The target was a CHC2-type zinc finger domain-containing protein from Gemmatimonadota: MIPDDVVDQVAHAADIVAIIGEHVRLKKTGSVYRGPCPFHQGTNANFSVVPGGGYTCFVCGEKGSVFTFVQKRLGLTFVEAVKYVGEKSGIEVVEVQRKREGPDPREPL

The starting binder was a nanobody (VHH), numbered sequentially along its chain: QVQLQESGGGLEQPGGSLRLSCATSGVTSGIWMIGWYRQAPGKQRELVATFLGEDVIYYADFVEGRFTISRDNAKNTVYLQMNGLRPEDTAVYYCHADRISPVRLIHEEYWGQGTQVTVSS

Predicted starting complex, target first:
Amino acid sequence: MIPDDVVDQVAHAADIVAIIGEHVRLKKTGSVYRGPCPFHQGTNANFSVVPGGGYTCFVCGEKGSVFTFVQKRLGLTFVEAVKYVGEKSGIEVVEVQRKREGPDPREPL
Amino acid sequence: QVQLQESGGGLEQPGGSLRLSCATSGVTSGIWMIGWYRQAPGKQRELVATFLGEDVIYYADFVEGRFTISRDNAKNTVYLQMNGLRPEDTAVYYCHADRISPVRLIHEEYWGQGTQVTVSS
Repeated sequence: MIPDDVVDQVAHAADIVAIIGEHVRLKKTGSVYRGPCPFHQGTNANFSVVPGGGYTCFVCGEKGSVFTFVQKRLGLTFVEAVKYVGEKSGIEVVEVQRKREGPDPREPL
Repeated sequence: QVQLQESGGGLEQPGGSLRLSCATSGVTSGIWMIGWYRQAPGKQRELVATFLGEDVIYYADFVEGRFTISRDNAKNTVYLQMNGLRPEDTAVYYCHADRISPVRLIHEEYWGQGTQVTVSS
């Protein structure tokens, strides 16, 4: 489990354009970047990436954060996605374990 | 919280014009997608035109240069100028707002109640 403040720190530090740009050819269009959608396999530049924000496709409606993108594109869990993005953003992500060592009848997620 | 109120719909002849207005409130800081969808009877809702952030605009291919999205930030209003209307444009037009967040774990998507546009055949 990753603390919410660490997730927020990674999300705000991440260069979503650089990270997504490793997988999608992006061209700057005004204040955002656009390219072909990797999810519905479109060829038109209807996939938009917002610096300091998220992504959206105007055609298929696929949208999310940088974490969403790497989860779907790279097949990562959320925890793995935060660590992956953290690594690319220079932030060490330390997972706080939900442990069974303590007296914990932990309620499931 | 975020509220969207459309107006300006009505009945028009082919080739005619209408201007739709969307009064917005509660749109806070951040980067937003704000624009217009439409839904004809028996069809799925489809994106017509939208702003993304301050300076990016998208138009669906079927618009074919006939519609123009604009806004007046002082009035918190987004407009859709619809020219060259065709019977195929008959639909309920919805104002739509969607916050583009870096942590986007929960969708912040909002819809107006819609305004009817009818173009006679």

The site lay across target strands and nearby helices. Binder CDR1, CDR2 and framework side chains gathered around target Val32, Val50 and Phe58, while CDR3 reached from target Ala11 to Lys63 and Phe78. All structures and outcomes were predicted computationally, not measured by experiment. Each step made substitutions in the reference, the best binder up to then.

## Step 1: CDR1 and CDR3

M33Q, S101Y and R104N were disfavored by the calculation. Binder Gln33 only grazed target Phe58, where methionine had packed, and Tyr101 found little to touch. Asn104 removed a positive charge near target Lys63 but also lost the arginine's packing, perhaps the greater cost.

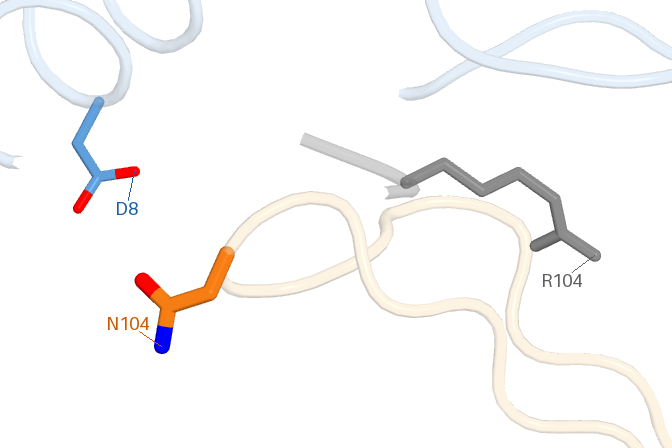
R104N near target Asp8, with the old side chain gray, the new one orange and the target blue. Only one of the repeated predictions is pictured each time, with dashes for its possible hydrogen bonds; the text counts only contacts that most of the models share.

## Step 2: all three loops

M33F, V56K and V103I were predicted to impair binding severely. No reliable pose emerged, leaving the cause uncertain. The replaced residues had packed on target Phe58, Val32 and Ala11, respectively, where extra bulk or charge may have fitted poorly.

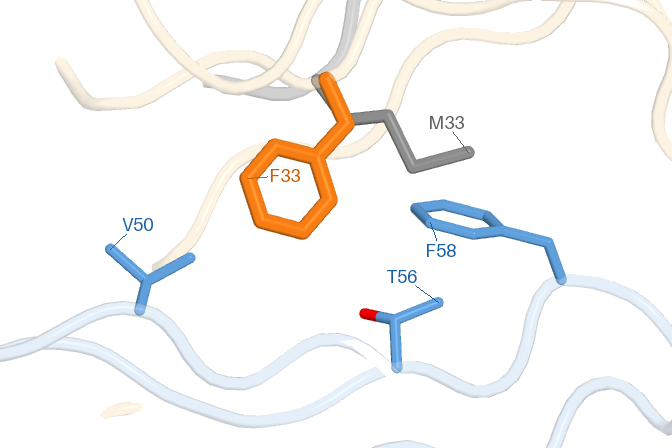
M33F with target Val50, Thr56 and Phe58.

## Step 3: CDR2 and CDR3

The calculation strongly disfavored T50L, Y58V and S101A, and could not place the binder confidently. Binder Thr50 and Tyr58 had both rested on target Phe58, so reshaping them together may have spoiled the fit around that ring.

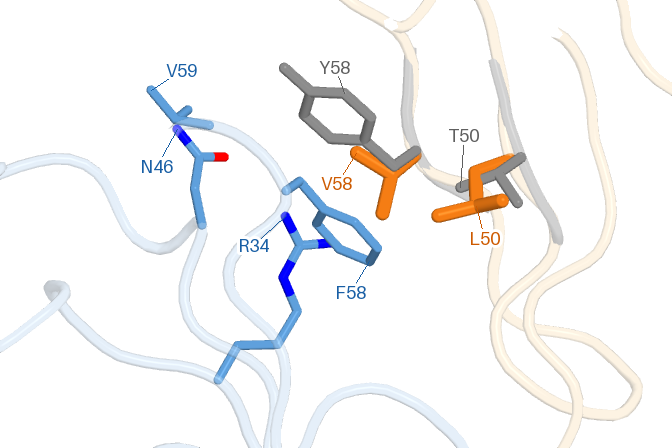
Y58V and T50L, laid onto the earlier pose, with target Arg34, Asn46 and Phe58.

## Step 4: CDR2 and CDR3

V56T and P102R were expected to enhance affinity, and this variant became the reference. Binder Thr56, shaped like valine but bearing a hydroxyl, kept the packing on target Val32 and added a hydrogen bond to Ser31. Arg102 only brushed target Ala11 and His12, where proline had packed.

The pose shifted, and binder Trp32 replaced Ile31 against target Val50, also covering Gly53 and Gly54. Neither substitution could be credited alone.

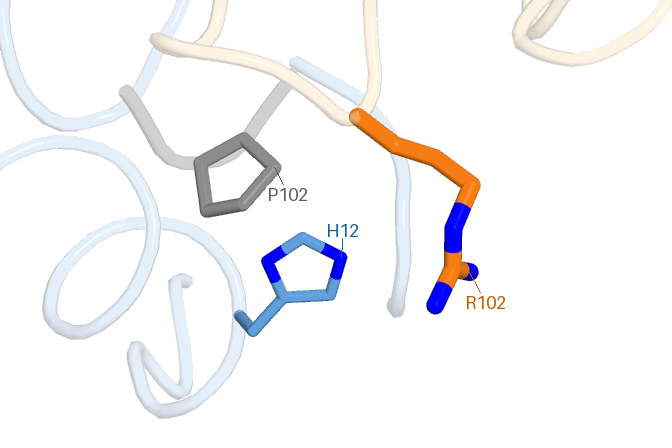
P102R near target His12.

## Step 5: CDR2 and CDR3

I57P, Y58D and V103Y were predicted to impair binding greatly. Binder Asp58 formed a salt bridge with target Arg34, but Tyr103 lost valine's packing on target Asp8. As the pose moved, binder Arg104 left target Asp4 and Val7. Position 57 made no steady contact either way, though proline may have strained CDR2.

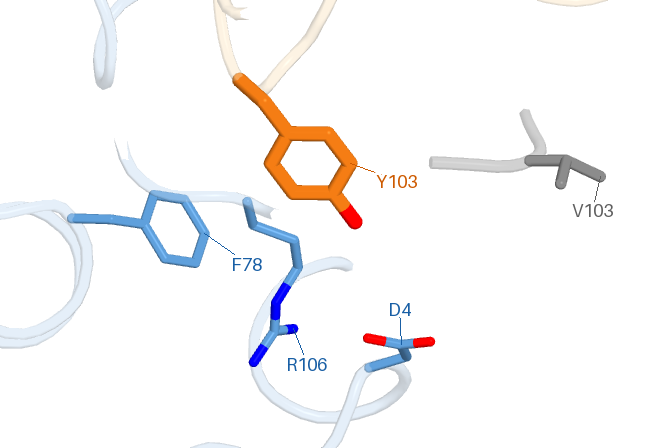
V103Y with target Asp4 and Phe78.

## Step 6: CDR2 and CDR3

With G53S and R104K, affinity was expected to fall sharply. Binder Arg104 had held the target helix through a salt bridge to Asp4, packing on Val7 and a backbone hydrogen bond to Asp8. Lysine kept the charge but none of these contacts. Binder Ser53 bonded to target Ser31, yet the shifted pose pulled binder Trp32 off its patch.

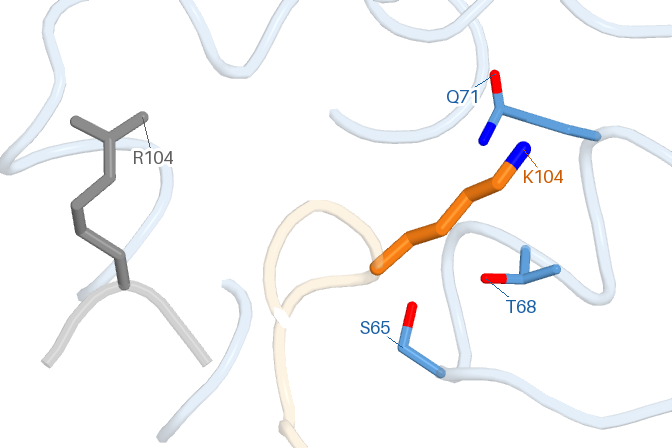
R104K with target Ser65, Thr68 and Gln71.

## Step 7: CDR2 and CDR3

T56L, Y58R and L105E were heavily disfavored by the calculation, with no trustworthy pose. Plausibly, binder Leu56 forfeited the bond to target Ser31, Arg58 repelled target Arg34, and Glu105 brought charge where leucine had packed on target Ala11 and Phe67.

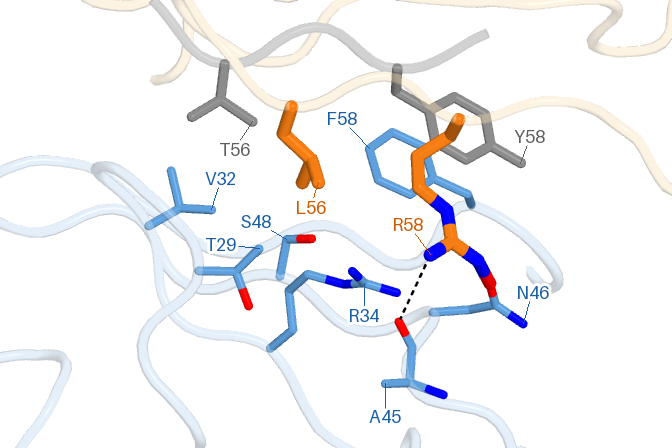
Y58R and T56L with target Val32, Arg34 and Phe58.

## Step 8: CDR2 and CDR3

G53S, Y58H and E109K were expected to reduce affinity greatly. The pose was too uncertain to interpret, but the charge reversal was a suspect, since binder Glu109 had paired with target Lys63. The packing of binder Tyr58 on target Phe58 was also at stake.

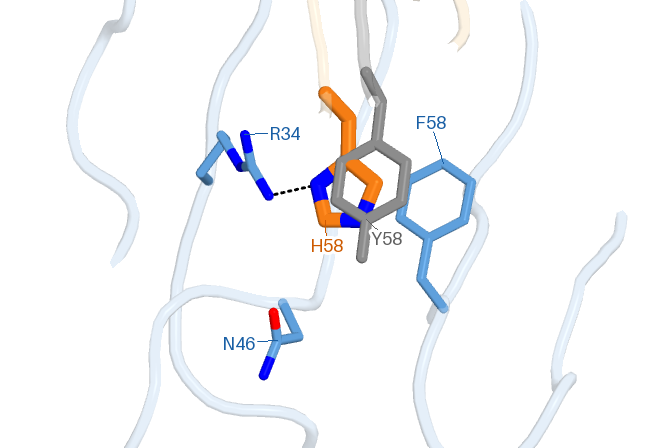
Y58H with target Arg34, Asn46 and Phe58.

## Step 9: CDR2 and CDR3

The calculation disfavored L52V and D98I. The shorter binder Val52 still reached target Phe58 but no longer Val50. Ile98 packed on target Lys63 without aspartate's salt bridge, and binder Thr56 lost its hydrogen bond to target Ser31.

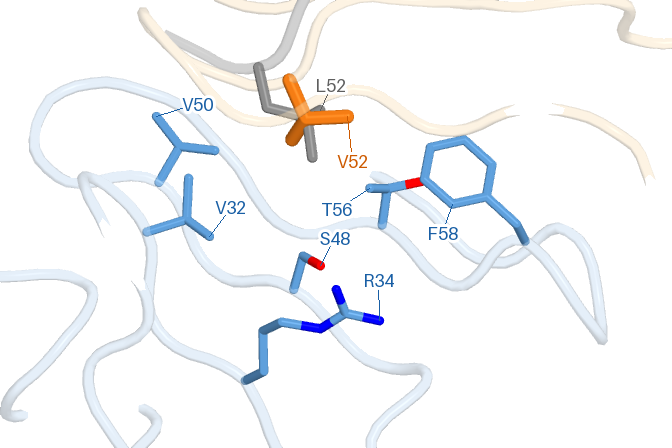
L52V with target Val32, Val50 and Phe58.

## Step 10: CDR1 and CDR3

W32S, R104Y and L105R were predicted to impair binding badly, and no dependable pose was found. Binder Trp32 had covered target Val50 and the stretch from Gly53 to Thr56, far more than serine could. Both CDR3 substitutions also replaced side chains that held the target helices.

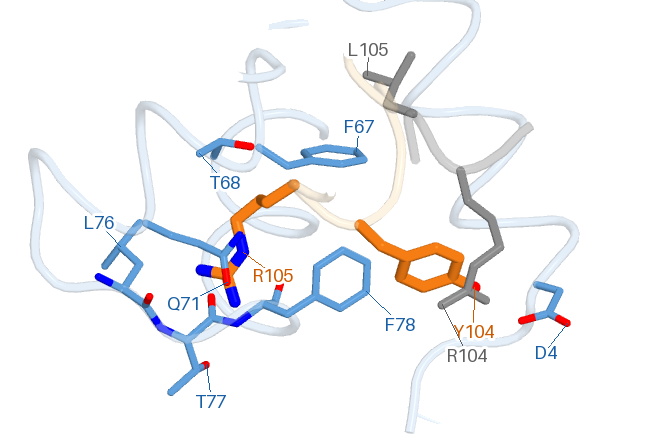
R104Y and L105R, laid onto the earlier pose, with target Asp4, Phe67 and Phe78.

## Step 11: CDR2 and CDR3

G53M and R104F left predicted binding essentially unchanged, and the reference stayed. Binder Phe104 gave up the salt bridge but packed along target Asp4, Val7 and Asp8, keeping the backbone hydrogen bond. Met53 added packing on target Ser31 and Val32, while binder Trp32 lost part of its patch in the shifted pose. Gains and losses apparently balanced.

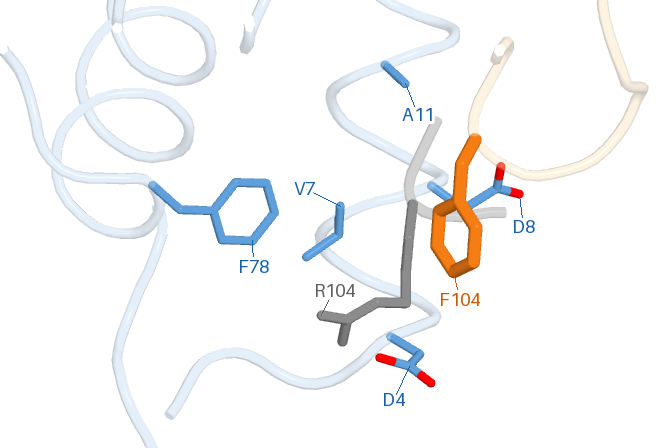
R104F with target Asp4, Val7 and Asp8.

## Step 12: CDR2 and CDR3

L52Y, D98T and R102Y were strongly disfavored by the calculation. Binder Tyr52 touched more than leucine had, including a hydrogen bond to target Thr56, and Tyr102 reached target Gly64 and Ser65. However, Thr98 lost the salt bridge to target Lys63, and the pose shifted binder Trp32 off target Val50, Gly53 and Gly54. Those losses probably outweighed the new contacts.

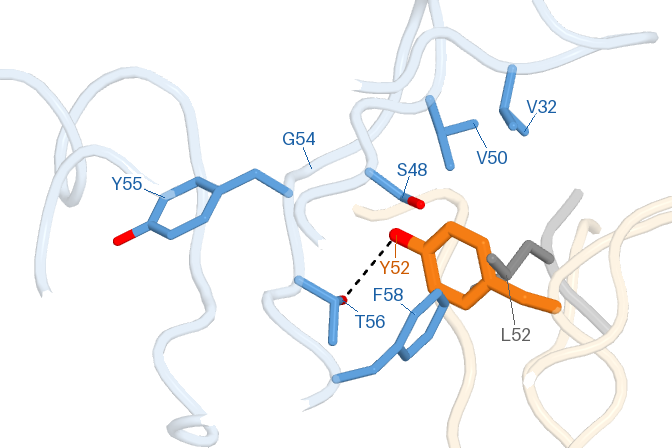
L52Y with target Val32, Val50, Thr56 and Phe58.

## Step 13: CDR1 and CDR3

W32F, L105G and H107S were expected to reduce affinity. All three shrank side chains: binder Phe32 no longer reached target Tyr55 and Thr56, Ser107 lost target Lys63, and Gly105 traded packing for a backbone hydrogen bond to target Ser65. Binder Arg104 also released target Asp4 and Val7.

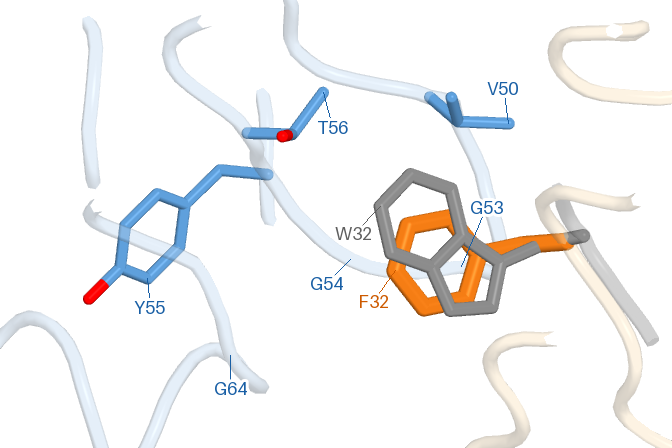
W32F with target Val50 and Gly53 to Thr56.

## Step 14: CDR3

I100L, V103A and L105D were predicted to impair binding. Binder Leu100 added packing on target Gly53, and Ala103 exchanged packing on target Asp8 for a backbone hydrogen bond. Asp105 made no lasting contact, suggesting that a carboxylate suited leucine's largely nonpolar site poorly.

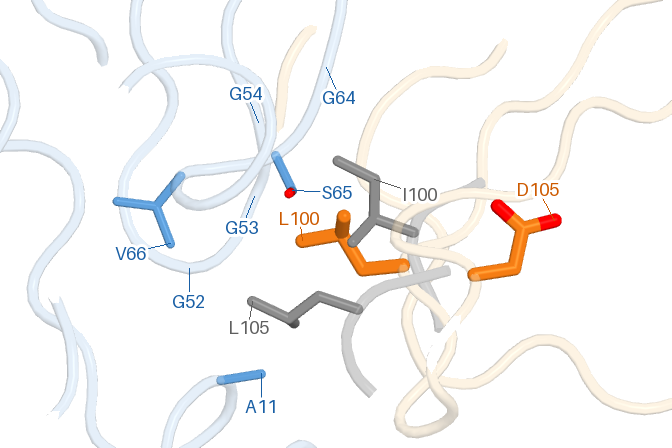
I100L and L105D with target Ala11, Gly53 and Ser65.

## Step 15: CDR3

The calculation weighed heavily against R102L, H107E and E109W. Binder Leu102 gained packing on target His12, Gly52 and Gly53, but the hold on target Lys63 weakened. Binder Glu107 made no steady contact despite its complementary charge, and Trp109 merely skimmed the lysine that glutamate had paired with.

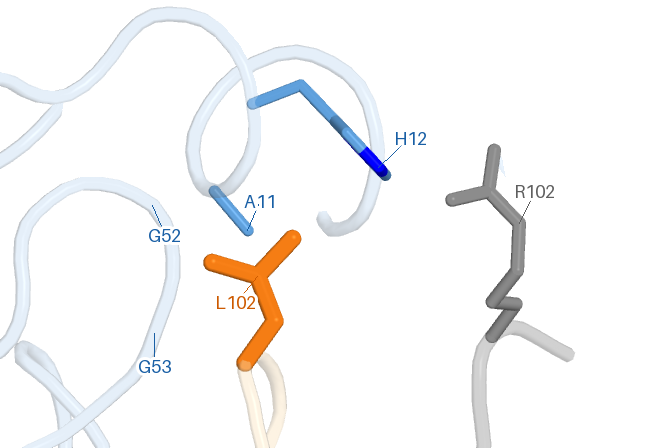
R102L with target Ala11, His12, Gly52 and Gly53.

## Step 16: CDR2 and CDR3

Y58D, V103Y and H107L were favored by the calculation and carried forward as the new reference. Binder Asp58 paired with target Arg34 while still packing on Phe58. Tyr103 and Leu107 kept their predecessors' contacts, with target Asp8 and with Lys63 and Gly64, respectively, although binder Arg104 lost target Asp4 and Val7.

Step 5 had shared two of these substitutions, so the different outcome pointed to harm from I57P, benefit from H107L, or both.

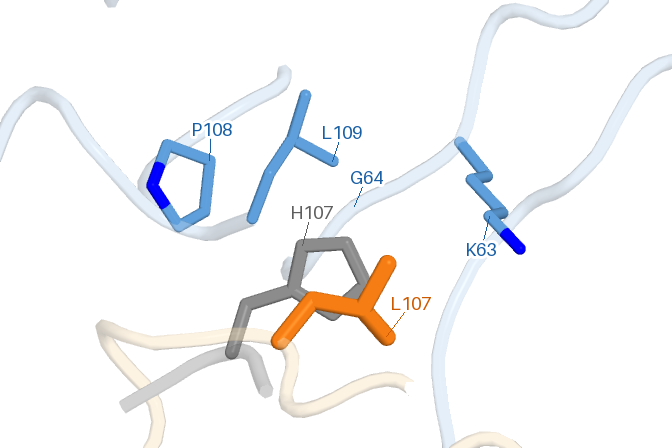
H107L with target Lys63 and Gly64.

## Step 17: CDR2 and CDR3

G53Y, D98M and L105F were expected to reduce affinity substantially. Binder Tyr53 packed on target Val50, but Met98 could not keep the salt bridge to target Lys63, and binder His96 lost its hydrogen bond to that lysine. Phe105 touched only target Ala11, whereas leucine had packed against Val7, Phe67 and Phe78.

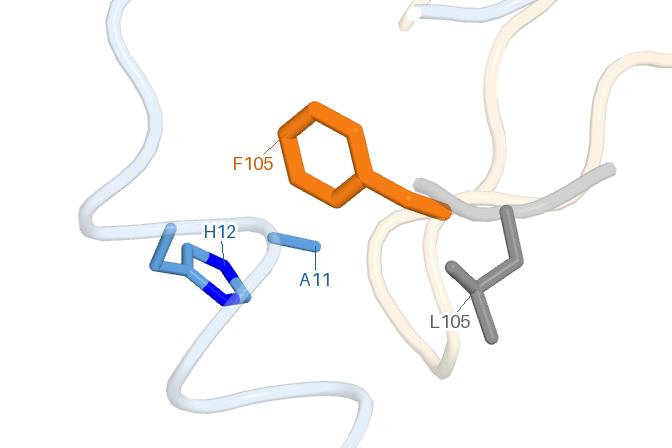
L105F with target Ala11 and His12.

## Step 18: CDR2 and CDR3

D55Y, R102P and L105G were predicted to improve binding, and became part of the reference. Binder Tyr55 packed on target Ser31 instead of hydrogen bonding to it, while binder Thr56 gained a bond to that serine's backbone. Pro102 surrendered a salt bridge to target Asp8, and Gly105 traded leucine's packing for a backbone bond to target Ser65.

Binder Arg104 regained target Asp4 and Val7, perhaps because CDR3 could settle differently. Glycine had not had that effect in step 13, so its value probably depended on context.

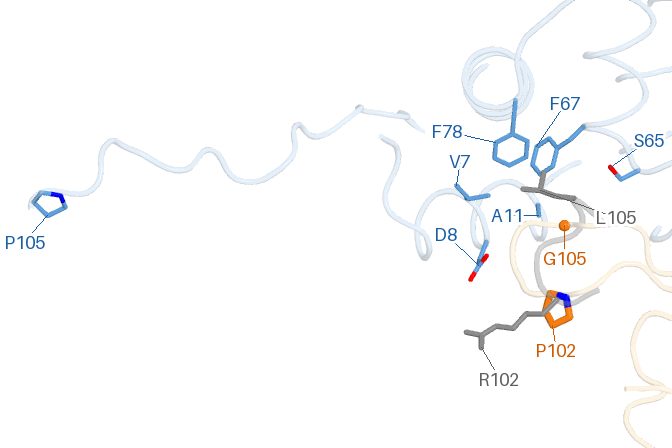
L105G and R102P with target Val7, Asp8, Ser65 and Phe78.

## Step 19: CDR2 and CDR3

T56V, Y103V and L107Q were predicted to impair binding severely, leaving no credible pose. Binder Val56 lacked the hydroxyl that had bonded to target Ser31, and Gln107 replaced a nonpolar contact with target Lys63 and Gly64. Tyr103 had scarcely touched the target, so contacts said little about its role.

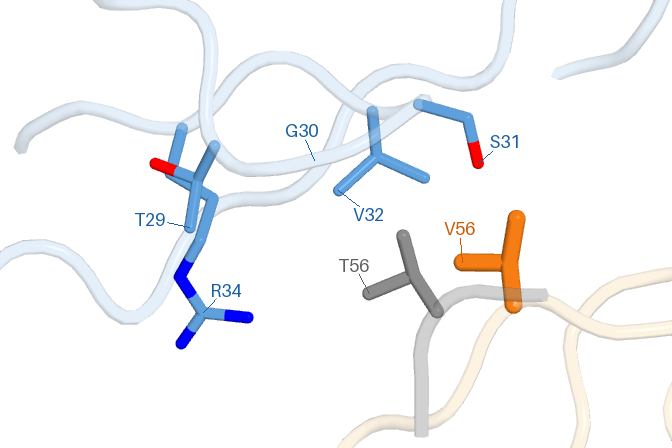
T56V with target Gly30, Ser31 and Val32.

## The resulting design

The best design came from step 18: QVQLQESGGGLEQPGGSLRLSCATSGVTSGIWMIGWYRQAPGKQRELVATFLGEYTIDYADFVEGRFTISRDNAKNTVYLQMNGLRPEDTAVYYCHADRISPYRGILEEYWGQGTQVTVSS

It differed from the start by D55Y, V56T, Y58D, V103Y, L105G and H107L, with position 102 back at proline. Its interface was confidently modelled, and it was expected to bind far better than the start.

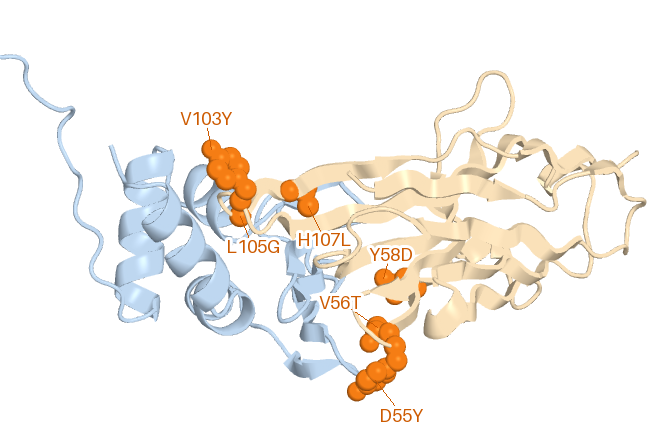
The final complex, target pale blue and binder pale orange, with side chains that differ from the start as orange spheres.

## What the target wanted

The predictions favored a broad aromatic, binder Trp32, over target Val50 and Gly53 to Thr56, and close packing around target Phe58 by binder Met33, Leu47, Thr50 and Leu52. Nearby, they favored a small hydroxyl side chain at binder position 56 for target Ser31, and an acid at 58 for target Arg34.

In CDR3, they favored surrounding target Lys63 with acidic Asp98 and Glu109, hydrogen-bonding His96 and nonpolar Leu107. Binder position 104 suited arginine against target Asp4, Val7 and Asp8, with phenylalanine tolerated in one combination, and 105 suited leucine or, in context, glycine.

The predictions argued against removing either acid beside target Lys63, shrinking or displacing binder Trp32, and placing charge at binder position 105. Because substitutions always came in groups, these preferences remained inferences.